Tuning an antibody against a bacterial RidA family protein

The target was a bacterial RidA family protein: MSAAKIQHLEGNERQKSRAYSPAVITEGGRNVWLAGQTTTTDLDGKDISGKFDEQARTVFALMNRTLERAGASLANLVTMTVFINEARYGDRFVEIRREIFPDGRYPCSALLTISGFARPGILIEIQGVAVL

The starting antibody Fv, with its heavy chain (HC) and light chain (LC) each numbered sequentially, was: VH: QVQLVQSGAEVKKPGASVKVSCKASGYTSPVLLIHWVRQAPGQGLEWMGWIDINSGETNYAQKVQGRVTMTADTSTSTAYMDLRSLRSDDTAVYYCARYDEDWNIGVWGQGTTVTVSS VL: DIVMTQTPLSLSVTPGQPASISCKSSQSSKILQFLMSLYWYLQKPGQPPQLLIYERSKRYSGVPDRFSGSGSGTDFTLKISRVEAEDVGIYYCMQTLQLPLTFGQGTKVEIK

All structures and outcomes here were predicted by computation, and none was tested in an experiment.

HC Trp50Tyr yielded a variant predicted to grip the target less firmly than the starting design, which served as the initial reference. The tryptophan, in CDR-H2, had rested against target Gly71 and Leu132. Tyrosine's smaller ring may have covered that patch less well, but the variant could not be placed reliably on the target.

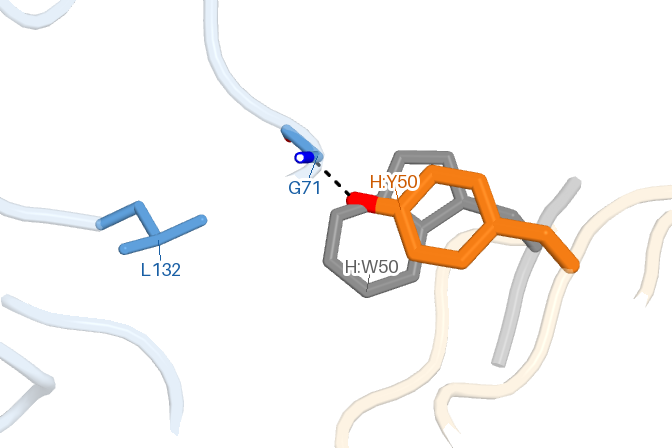
HC Trp50Tyr beside target Gly71 and Leu132, with the old side chain in gray, the new one in orange and target residues in blue. These views use one predicted model apiece and draw its polar contacts as dashes; the description keeps to bonds found in a majority of the models.

With LC Phe34Val in place, predicted binding was weaker than for the reference. The CDR-L1 phenylalanine had lain against target Arg57. No dependable arrangement emerged for the valine variant, so its contacts could not explain the loss.

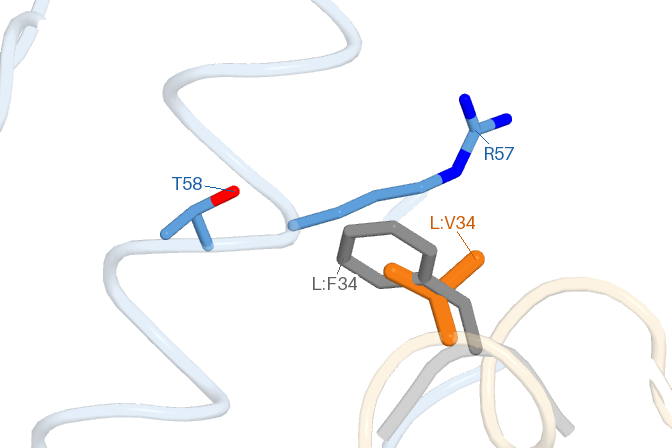
LC Phe34Val near target Arg57 and Thr58.

After HC Glu57Asn and HC Trp103Gly, the binder showed a loss in computed affinity. The CDR-H2 glutamate had touched target Met1 and Arg30, and the CDR-H3 tryptophan had leaned on target Arg69. The new contacts were uncertain, and either replacement could have been responsible.

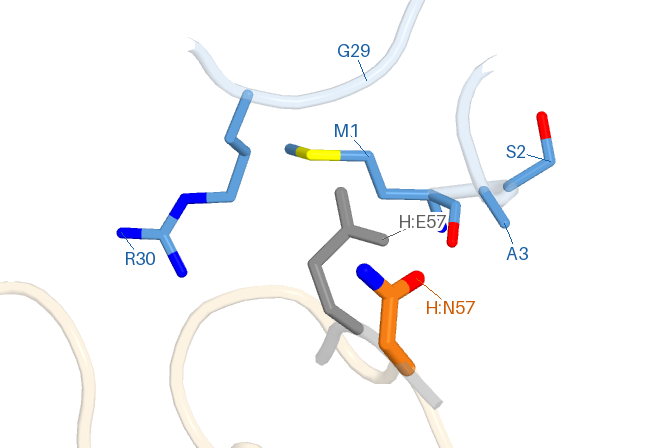
HC Glu57Asn near target Met1, Gly29 and Arg30.

Once LC Ser57Lys was made, the binder was expected to hold the target more tightly than the reference did. Serine, in CDR-L2, had only grazed target Asp44, whereas the longer, positively charged lysine formed a salt bridge with it, a likely source of the gain. Elsewhere, HC Trp50 gained a hydrogen bond to the backbone of target Gly71, while HC Tyr99 lost one to target Glu68. This variant became the reference.

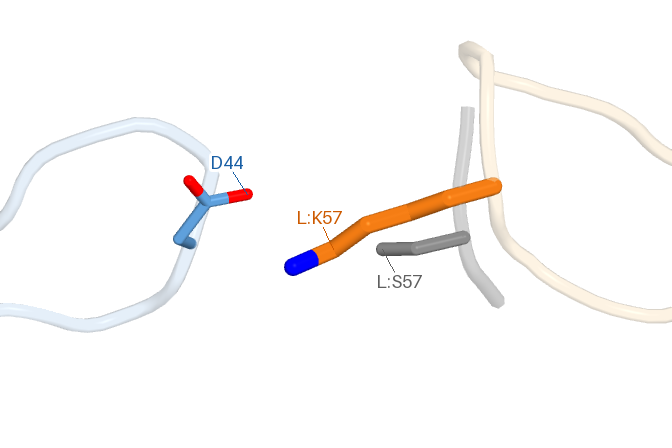
LC Ser57Lys beside target Asp44.

HC Trp103Gly alone gave a binder with a weaker predicted grip than the new reference. Glycine left no side chain to lie against target Arg69 and may also have loosened the loop, although no trustworthy complex was available to confirm either idea.

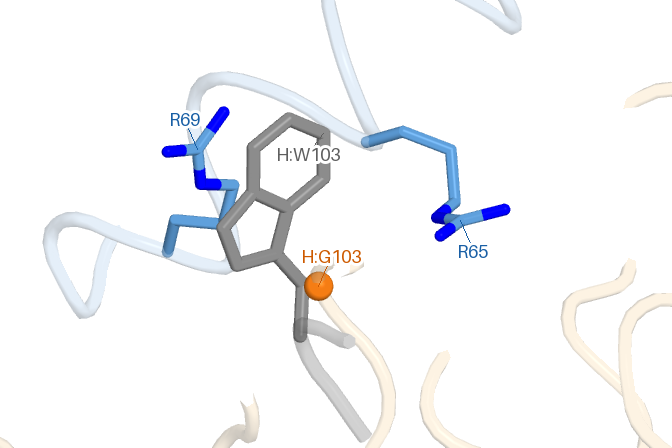
HC Trp103Gly near target Arg65 and Arg69.

With LC Phe34Ile and LC Ser37Tyr in CDR-L1, modelled binding was far weaker than for the reference. The phenylalanine had met target Arg57, and the serine had hydrogen-bonded to target Glu68. A rigid tyrosine ring might have been hard to accommodate, but the binding geometry was unresolved and the two effects could not be separated.

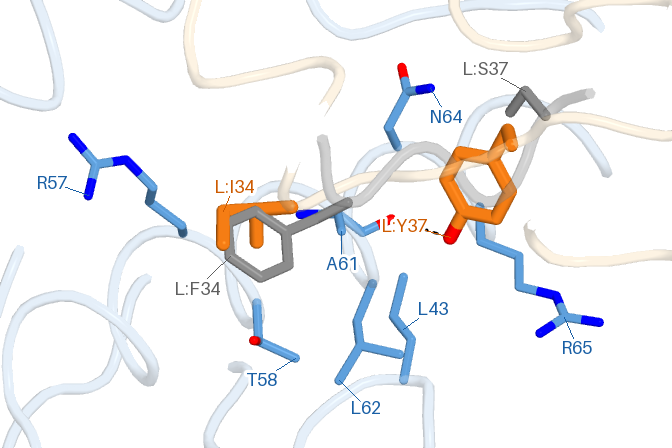
LC Ser37Tyr and LC Phe34Ile near target Arg57, Ala61 and Arg65.

After HC Trp103Tyr, HC Gly106Asp and LC Thr96Ser, predicted affinity fell far below that of the reference. The tryptophan had contacted target Arg69, the CDR-H3 glycine had made no lasting contact, and the CDR-L3 threonine had hydrogen-bonded to target Glu68. Tyrosine kept a ring and serine a hydroxyl, while aspartate added a charge. Without a reliable structure, the cause stayed open.

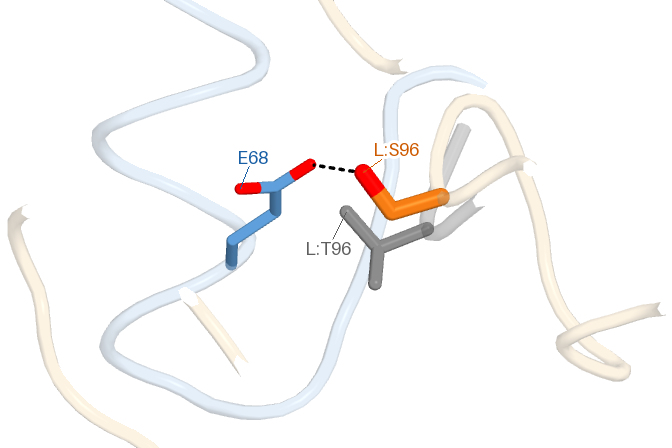
LC Thr96Ser beside target Glu68.

Once HC Glu57Asn and LC Phe34Val were made together, the binder was predicted to grip about as tightly as the reference, which was kept. Asparagine still touched target Arg30, though no longer Met1, and valine took over the contact with target Arg57. The same valine had hurt the starting design, so its cost apparently depended on the rest of the binder.

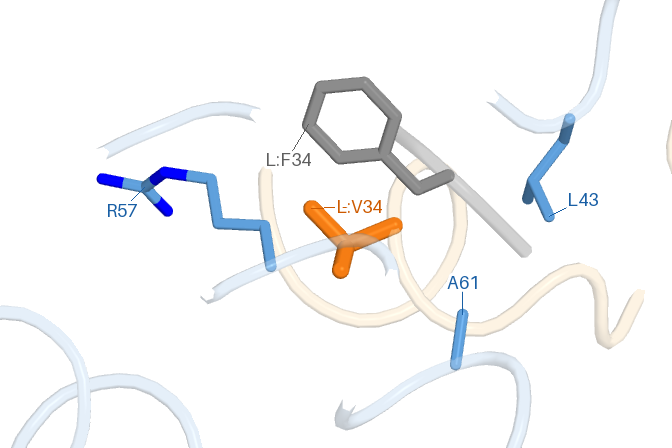
LC Phe34Val near target Leu43, Arg57 and Ala61.

LC Phe34Trp with LC Glu55Lys yielded a binder expected to hold on less firmly than the reference. The first enlarged the ring next to target Arg57. The second reversed the charge of a CDR-L2 residue that had formed a salt bridge with target Arg65. Repulsion was a plausible cause, but the variant's placement was uncertain and the tryptophan may have contributed.

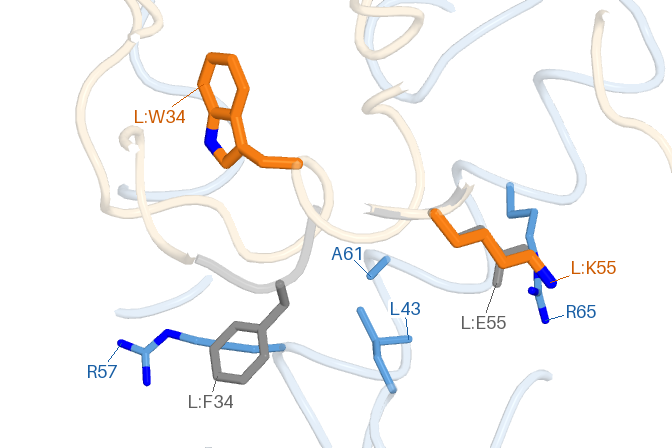
LC Phe34Trp and LC Glu55Lys overlaid on the earlier design's pose, near target Arg57 and Arg65.

With HC Trp103Phe and LC Ser37Arg in place, computed binding was stronger than for the reference. Phenylalanine preserved the contact with target Arg69. Arginine turned the serine's hydrogen bond to target Glu68 into a salt bridge and settled against target Arg65, despite their like charges. HC Tyr99 also regained its hydrogen bond to the side chain of target Glu68, while losing one to that residue's backbone. Neither replacement could take sole credit, and both entered the reference.

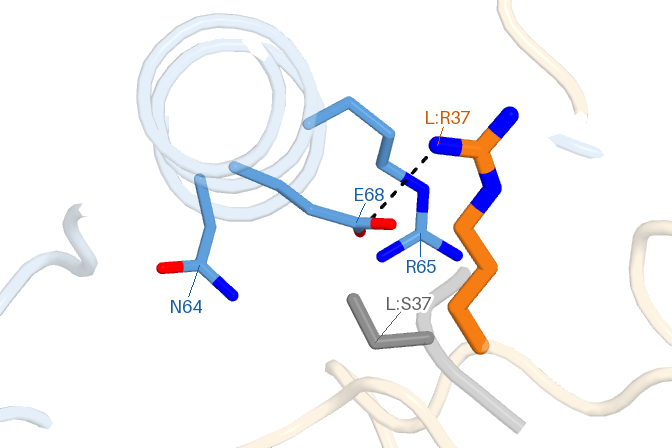
LC Ser37Arg among target Asn64, Arg65 and Glu68.

After HC Leu33Val, the binder showed a large loss in predicted affinity. This CDR-H1 leucine had only brushed target Arg30 and the stretch from Glu68 to Gly71, and the variant found no convincing position on the target. Such light contacts did not explain the drop; perhaps leucine supported the neighbouring binding loops.

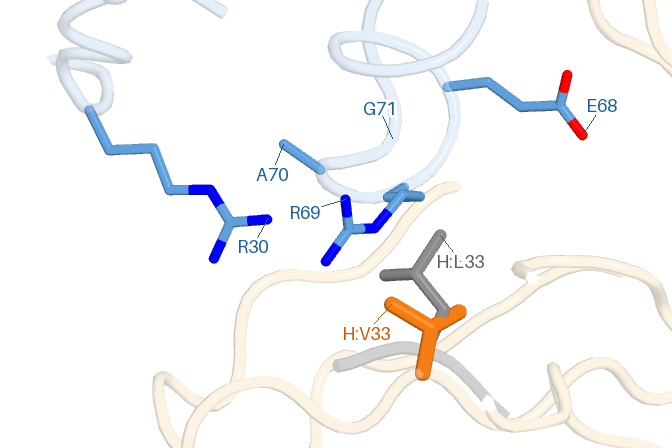
HC Leu33Val overlaid on the earlier design's pose, near target Arg30 and Glu68 through Gly71.

Once HC Glu57Tyr was made, the modelled grip was tighter than that of the reference. Glutamate had by then been touching only target Arg30. Tyrosine spread across target Met1, Ser2, Gly29, Arg30 and Leu132, and hydrogen-bonded to the backbones of Ser2 and Leu132. A broad ring with a polar tip seemed to suit this spot, where the two ends of the target chain met. The replacement was carried forward.

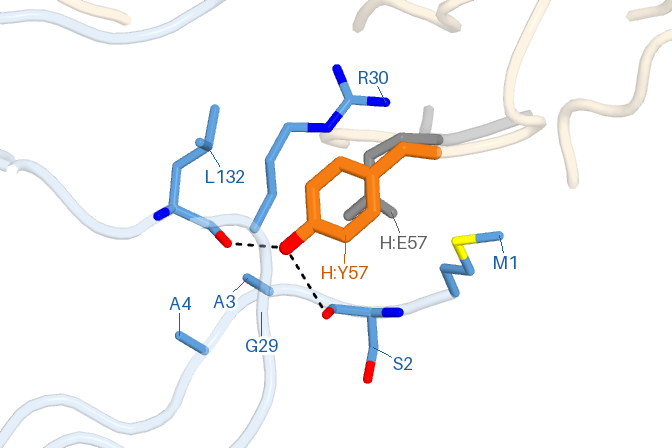
HC Glu57Tyr among target Met1, Ser2, Gly29, Arg30 and Leu132.

HC Tyr57Val with HC Phe103Trp produced a binder predicted to grip less firmly than the updated reference. Valine retained only the contact with target Arg30 and gave up the tyrosine's hydrogen bonds, while tryptophan met target Arg69 as phenylalanine had. That pointed to the missing tyrosine, although the pairing left room for doubt.

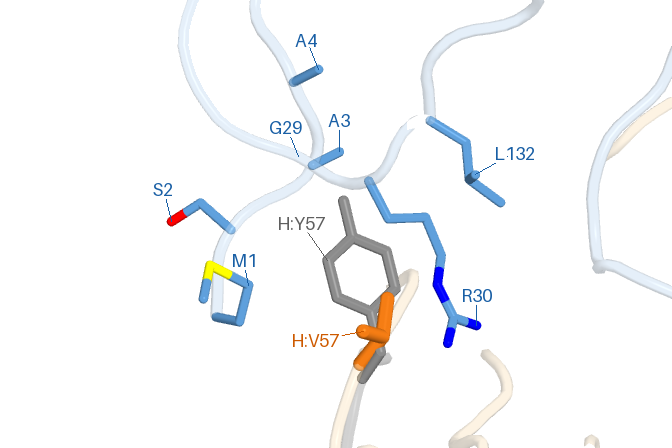
HC Tyr57Val near target Met1, Ser2, Arg30 and Leu132.

With HC Phe103Gly in place, expected binding was weaker than for the reference. The contact with target Arg69 disappeared, as did the hydrogen bond from HC Trp50 to target Gly71. New LC contacts with target Asp44, Arg65 and Glu68 apparently did not compensate. As with the earlier glycine here, the result suggested that a ring against target Arg69 mattered.

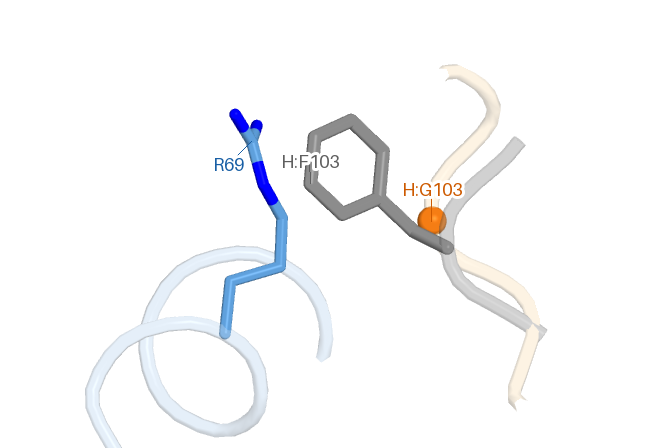
HC Phe103Gly beside target Arg69.

After LC Lys30Pro, LC Arg37Gly and LC Glu55Asp, the binder showed a gain in predicted affinity, and all three joined the reference. The CDR-L1 lysine had scarcely reached target Glu99, and proline made no stable contact. Glycine surrendered the salt bridge to target Glu68 but removed a positive charge beside target Arg65, while the shorter aspartate kept the salt bridge to Arg65. Reduced repulsion or a better loop shape may have helped, but no replacement was tested alone.

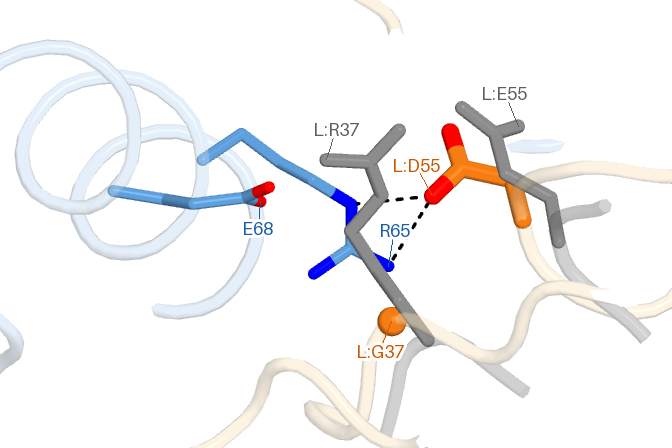
LC Arg37Gly and LC Glu55Asp near target Arg65 and Glu68.

Once HC Trp50Leu and LC Leu32Phe were made, the binder was predicted to grip far more loosely than the reference. The new leucine hardly reached target Gly71, losing the tryptophan's hydrogen bond there and its contact with target Leu132. In CDR-L1, phenylalanine failed to keep the old contacts with target Ile100 and Pro102. HC Tyr57 also lost part of its hold, so the damage may have been spread across both chains.

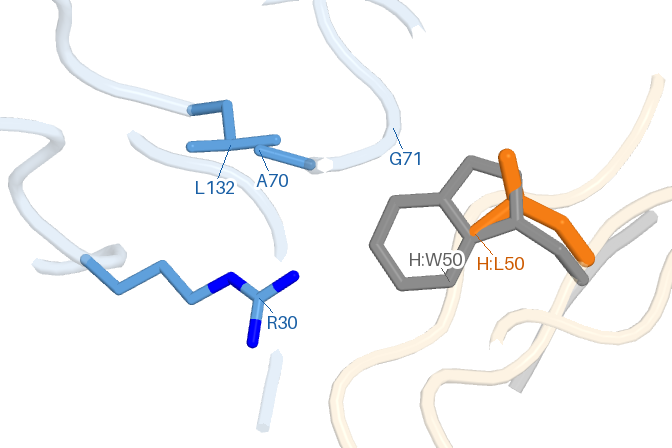
HC Trp50Leu near target Arg30, Gly71 and Leu132.

The best design overall carried HC Glu57Tyr and Trp103Phe, together with LC Lys30Pro, Ser37Gly, Glu55Asp and Ser57Lys. It was predicted to bind far better than the starting design, with moderate confidence in the modelled interface.

Its sequence was: VH: QVQLVQSGAEVKKPGASVKVSCKASGYTSPVLLIHWVRQAPGQGLEWMGWIDINSGYTNYAQKVQGRVTMTADTSTSTAYMDLRSLRSDDTAVYYCARYDEDFNIGVWGQGTTVTVSS VL: DIVMTQTPLSLSVTPGQPASISCKSSQSSPILQFLMGLYWYLQKPGQPPQLLIYDRKKRYSGVPDRFSGSGSGTDFTLKISRVEAEDVGIYYCMQTLQLPLTFGQGTKVEIK

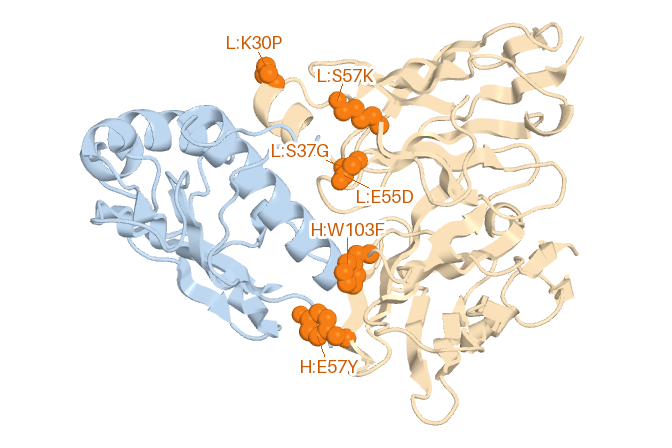
The whole final complex, with the target in pale blue, the binder in pale orange and side chains that differ from the start as orange spheres.

On the HC side, the predictions favored aromatic rings: Trp50 over target Gly71 and Leu132, Tyr57 between the target's chain ends, and phenylalanine or tryptophan at position 103 against target Arg69. HC Asp52 and Ser55, never varied, supplied polar partners for target Arg30, while HC Tyr99 and LC Thr96 hydrogen-bonded to target Glu68.

On the LC side, they favored complementary charges, with Lys57 reaching target Asp44 and an acidic residue at position 55 facing target Arg65. The hydrophobic LC Ile31, Leu32, Phe34 and Leu35 covered the target surface around Arg57, Phe60, Ala61 and Ile100. LC position 37 did not appear to need a salt bridge, since both arginine and glycine featured in improved variants.

The predictions argued against shrinking HC Trp50, putting glycine at HC position 103, or shortening HC Leu33, however little it touched the target. More tentatively, because these came in combinations, they also discouraged valine at HC position 57, aromatic rings at LC positions 32 and 37, and a positive charge at LC position 55.